User: The target is an AbrB/MazE/SpoVT family DNA-binding domain-containing protein from Candidatus Verstraetearchaeota.

Target sequence: MVMASMSKPPEKRLRLRRKEDTDKGIGKLNPSTMKYLQINEKFEVVVAGKKKLELRAFPLPDIPENEVWANAEEMRVQGLADNSIATIRKI

Starting minibinder: PSKREIMLLYVRKLIEALKEAPSVEGIVERQKKAIEEVEREAPENVRELLLRVLENALESLERFKGRMNKKQAIMMLSVMQENGIESVLEEQ

Reply: All structures and binding outcomes here are computed predictions, not laboratory measurements.

User: The binder's Met80, in helix 4, only grazes the target's Met34, Asn40 and Glu41. Would Met80Pro strengthen the predicted grip?

Reply: No, it weakens the predicted grip, so the starting design remains the parent. The mutant has no reliable placement on the target. Proline lacks a backbone NH and probably distorts this contact-bearing helix.

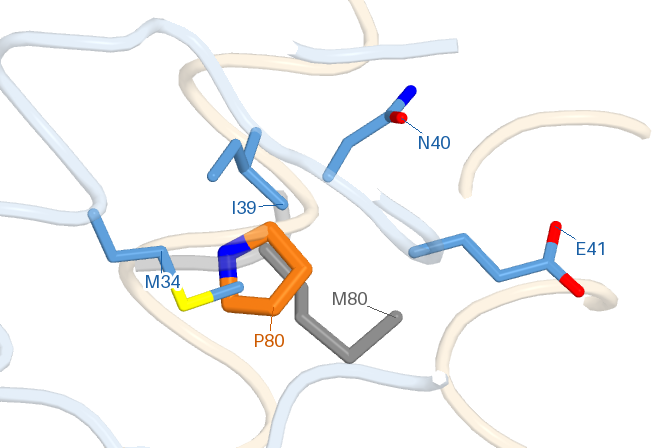
Met80Pro near the target's Met34, Ile39, Asn40 and Glu41, with the old side chain gray, the new one orange and target residues blue. These views use one predicted model apiece and draw its polar contacts as dashes; a bond that most other predictions lack is treated as absent in the text.

User: The binder's Met75, also in helix 4, rests on the target's Pro31. Does Met75Glu make a weaker binder in the model?

Reply: Not weaker; it is predicted to be much stronger, and becomes the parent. Glu75 still lies against Pro31. Elsewhere, the binder's Asn56 gains a hydrogen bond to the target's Asn40 backbone and its Glu59 pairs with the target's Arg56, while some helix 4 contacts go. A shift in seating may matter more than the local contact.

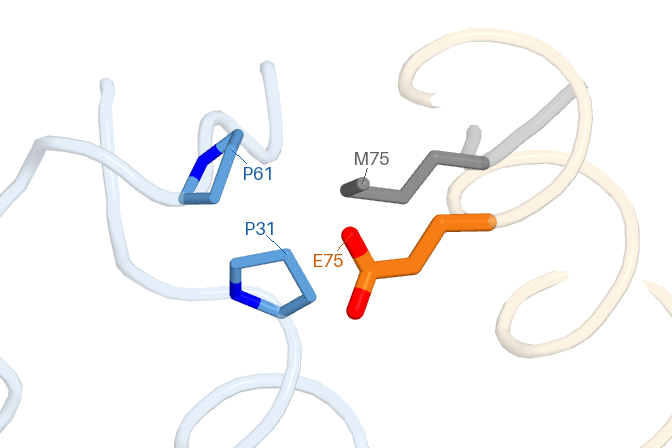
Met75Glu beside the target's Pro31 and Pro61.

User: The binder's loop residue Arg67 forms a salt bridge with the target's Asp23, touches Phe58 and sits near the positive Lys28. True or false: Arg67Gln changes predicted binding very little.

Reply: False; predicted binding improves, and this is the new parent. Gln67 keeps the Phe58 contact, and the binder's Arg63 takes over the bridge to Asp23. A neutral side chain plausibly relieves repulsion from Lys28.

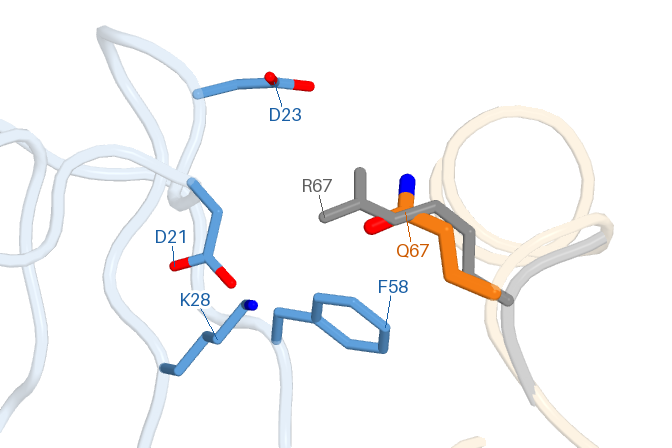
Arg67Gln with the target's Asp21, Asp23, Lys28 and Phe58.

User: The binder's Gln67 touches the target's Phe58 and its Glu75 touches Pro31, while its Leu9 and Arg40 make no lasting contact. Do Leu9Glu, Arg40Lys, Gln67Arg and Glu75Val together make the modelled association less stable?

Reply: Yes, far less stable in the model, so the parent stays. Arg67 pairs with Asp23 again and Val75 meets Pro31, but the binder's Glu59 loses its bridge to the target's Arg56. Undoing Arg67Gln may contribute, and Glu9 could disturb the binder's fold, but no mutation can be blamed alone.

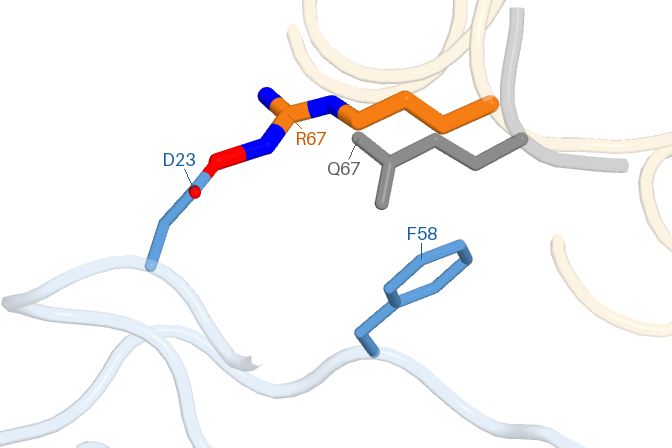
Gln67Arg with the target's Asp23 and Phe58.

User: The binder's Met76, in helix 4, lies against the target's Pro59. Would Met76Ile tighten the computed grip?

Reply: No, the computed grip is much weaker, and the mutation is dropped. Ile76 still reaches Pro59, but the binder's Ser60 loses its hydrogen bond to the target's Arg56. A branched side chain may fit less well than flexible methionine, shifting neighbouring helix 3.

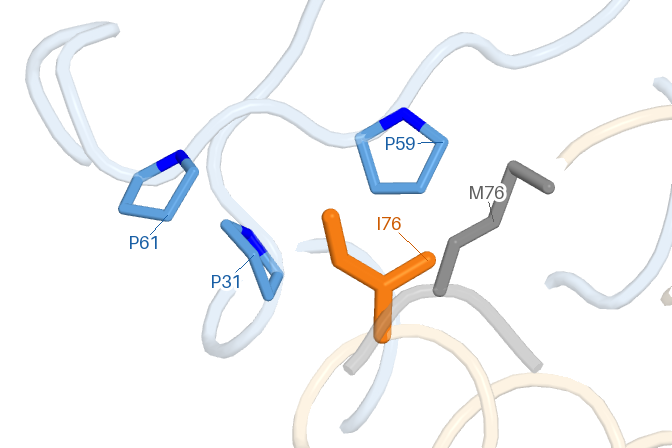
Met76Ile with the target's Pro31, Pro59 and Pro61.

User: The binder's Arg63, in helix 3, pairs with the target's Asp23. Is Arg63Glu expected to give a weaker binder?

Reply: Yes, a far weaker one by prediction, so Arg63 stays. Glu63 forms a salt bridge with the target's Arg56, but the Asp23 pairing goes, as does the bond from the binder's Asn56 to the target's Asn40 backbone. The new bridge apparently cannot repay those losses.

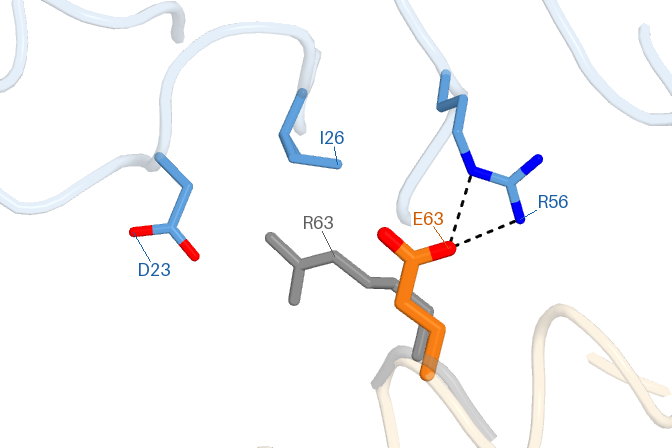
Arg63Glu with the target's Asp23, Ile26 and Arg56.

User: The binder's Met68, Gln72 and Glu75 touch the target's Phe58, Pro61 and Pro31 respectively, and its Met80 skims Met34. True or false: combining Met68Leu, Gln72Asn, Glu75Ile and Met80Ile barely alters predicted binding.

Reply: False; predicted binding improves, and the whole set is carried forward. Leu68, Asn72 and Ile75 keep the same partners, Ile80 settles against Met34, and the binder's Val79 regains contact with Pro31. Closer nonpolar packing is a plausible reason, though no single mutation can take the credit.

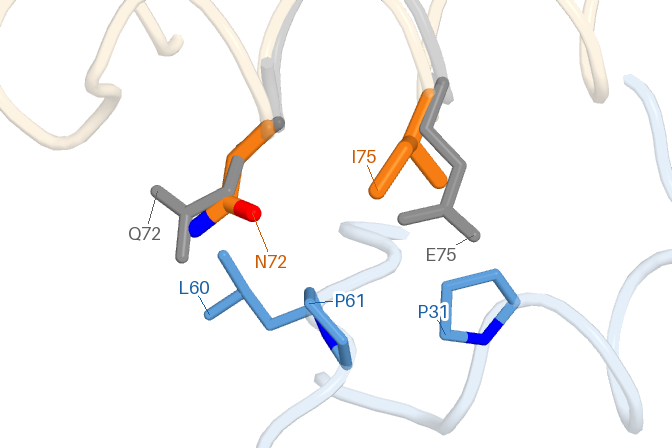
Gln72Asn and Glu75Ile with the target's Pro31, Leu60 and Pro61.

User: The binder's Glu59, in helix 3, forms a salt bridge with the target's Arg56. Does Glu59Lys destabilize the modelled complex?

Reply: No, modelled stability is about the same, and the parent is kept. Lys59 makes no lasting target contact, which suggests the bridge contributes little in this parent.

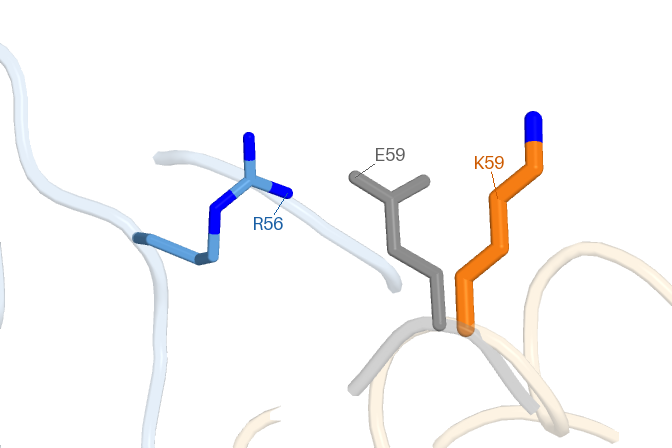
Glu59Lys near the target's Arg56.

User: The binder's Asn83, in helix 4, hydrogen-bonds to the backbone of the target's Met34 and Ile39, and nestles against Gln38, Ile39 and Asn40. Would Asn83Arg strengthen the predicted hold?

Reply: No, the predicted hold weakens sharply, so Asn83 stays. The binder docks differently, with Arg83 pairing with the target's Asp62. Asparagine's short amide seems to anchor the helix to the target's backbone in a way that long arginine cannot.

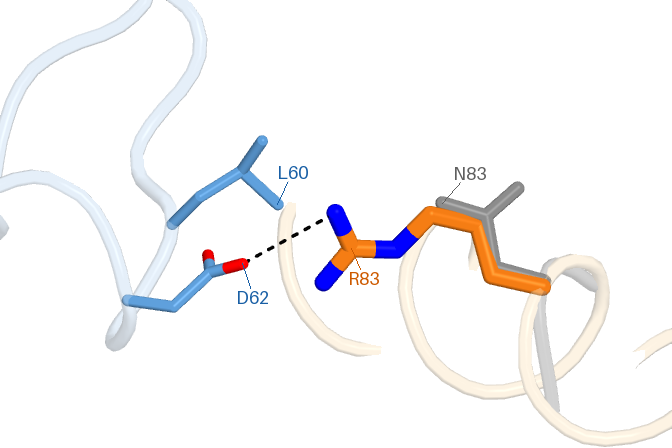
Asn83Arg with the target's Leu60 and Asp62, the old binder laid onto the new pose.

User: The binder's Leu68 touches the target's Phe58 and its Asn72 touches Pro61; its Glu90 brushes Gln38 and Lys90, and its Glu91 has no regular partner. Do Leu68Met, Asn72Glu, Glu90Ala and Glu91Lys make a weaker binder in the model?

Reply: Not weaker, just about equivalent in the model, and they are not kept. Met68 still meets Phe58, while Glu72 touches Leu60 and Pro61 but approaches the negative Asp62. Ala90 and Lys91 have no steady partners. These positions seem tolerant, although opposing effects could cancel.

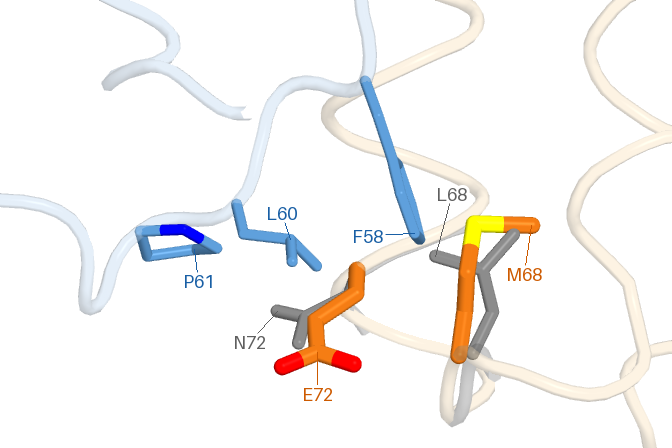
Asn72Glu and Leu68Met with the target's Phe58, Leu60 and Pro61.

User: The binder's Val79, in helix 4, sits against the target's Pro31, Met34 and Lys35. True or false: Val79Phe has little effect on computed binding.

Reply: False; computed binding deteriorates badly, and the parent stands. No dependable bound arrangement emerges. The rigid aromatic ring is probably too bulky for this spot.

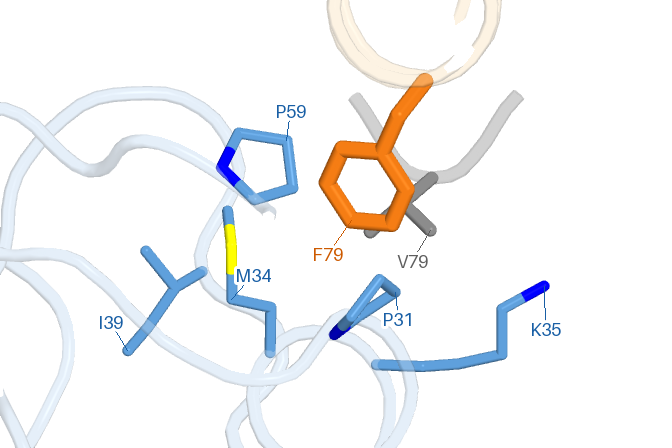
Val79Phe with the target's Pro31, Met34, Lys35, Ile39 and Pro59.

User: Does Glu59Gln, at the binder residue that pairs with the target's Arg56, make the predicted association less stable?

Reply: No, predicted stability hardly moves, so Glu59 stays. Gln59 only brushes the target's Glu41 and Arg56, again suggesting that the charge is dispensable.

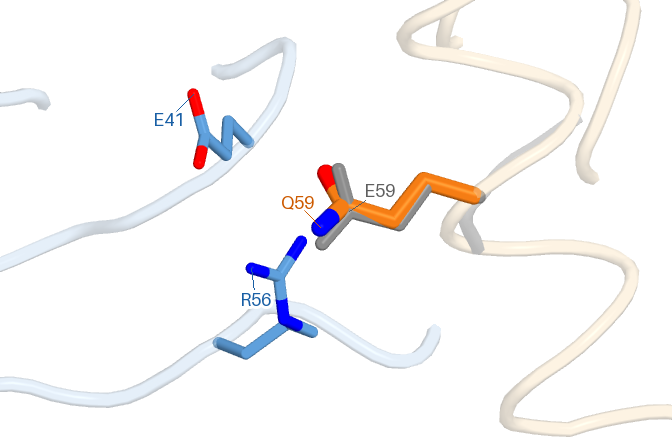
Glu59Gln near the target's Glu41 and Arg56.

User: Would Val79Leu, where the binder meets the target's Pro31, Met34 and Lys35, improve the modelled grip?

Reply: No, modelled binding stays roughly where it is, and Val79 remains. Leu79 keeps those contacts and also reaches Pro59. The site appears to accept a somewhat larger aliphatic side chain without rewarding it.

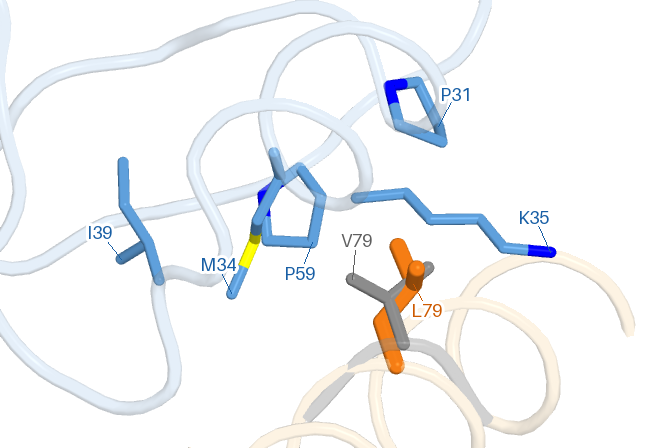
Val79Leu with the target's Pro31, Met34, Lys35, Ile39 and Pro59.

User: The binder's Leu68, in the loop before helix 4, leans on the target's Phe58. Is Leu68Ile predicted to give a weaker binder?

Reply: Not weaker, just comparable in the prediction, so the parent is unchanged. Ile68 touches both Phe58 and Leu60, while the binder's Val79 loses Pro31. Nonpolar character seems to matter more here than exact shape.

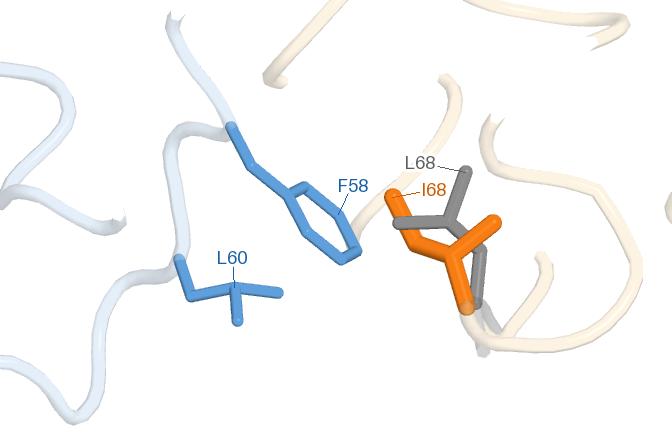
Leu68Ile with the target's Phe58 and Leu60.

User: The binder's Arg63 lies against the target's like-charged Arg56, its Asn72 touches Pro61, its Val79 meets Pro31, Met34 and Lys35, and its Glu82 pairs with Lys35. True or false: Arg63Ala, Asn72Arg, Val79Ala and Glu82Gln together change predicted binding very little.

Reply: False; predicted binding falls steeply, and none is kept. The model cannot place this mutant with confidence. The alanines remove packing surface and Gln82 removes the charge facing Lys35, so losses may add up, but their shares cannot be separated.

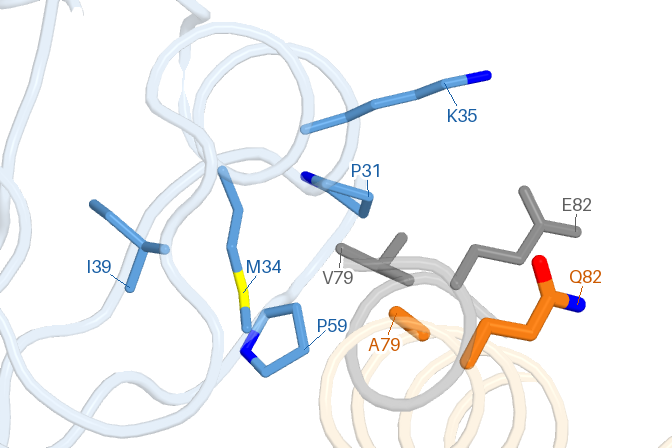
Val79Ala and Glu82Gln with the target's Pro31, Met34, Lys35, Ile39 and Pro59.

User: Does Glu59Ser, at the binder's salt bridge to the target's Arg56, make the computed association less stable?

Reply: No, computed stability is much the same, and the parent stays. Ser59 has no persistent target contact. As with lysine and glutamine, giving up the bridge appears to cost little.

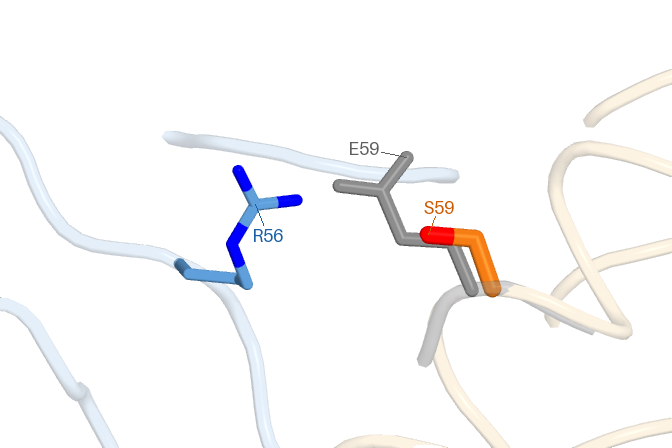
Glu59Ser near the target's Arg56.

User: Which design comes out best, and what does this target want?

Reply: The best carries Arg67Gln, Met68Leu, Gln72Asn, Met75Ile and Met80Ile. It is predicted to bind far better than the start, with a confidently modelled interface.

Final sequence: PSKREIMLLYVRKLIEALKEAPSVEGIVERQKKAIEEVEREAPENVRELLLRVLENALESLERFKGQLNKKNAIIMLSVIQENGIESVLEEQ

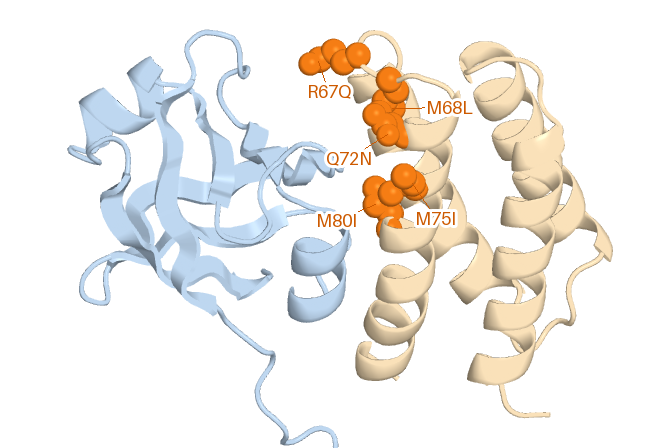
The whole final complex, with the target pale blue, the binder pale orange and side chains that differ from the start as orange spheres.

The predictions favor a helix 4 that covers the target's Pro31, Met34 and Pro59 with moderately sized nonpolar side chains. On the binder, that means methionine rather than isoleucine at 76 and valine or leucine at 79. Ile75 and Ile80 suit this surface but arrive as part of a group, and glutamate also does well at 75.

The binder's Phe64, never varied, and a nonpolar residue at 68 cover the target's Phe58, with glutamine preferred to arginine at 67. The binder's Asn83 anchors to the target's backbone, its Asn56 adds a backbone hydrogen bond, and its Glu82 pairs with Lys35, though neither Asn56 nor Glu82 is tested alone. Binder position 59 is permissive despite its salt bridge.

The predictions argue against proline at binder position 80, phenylalanine at 79, arginine at 83 and glutamate at 63. Those last two show that a new salt bridge can come with much weaker predicted binding when existing contacts are lost.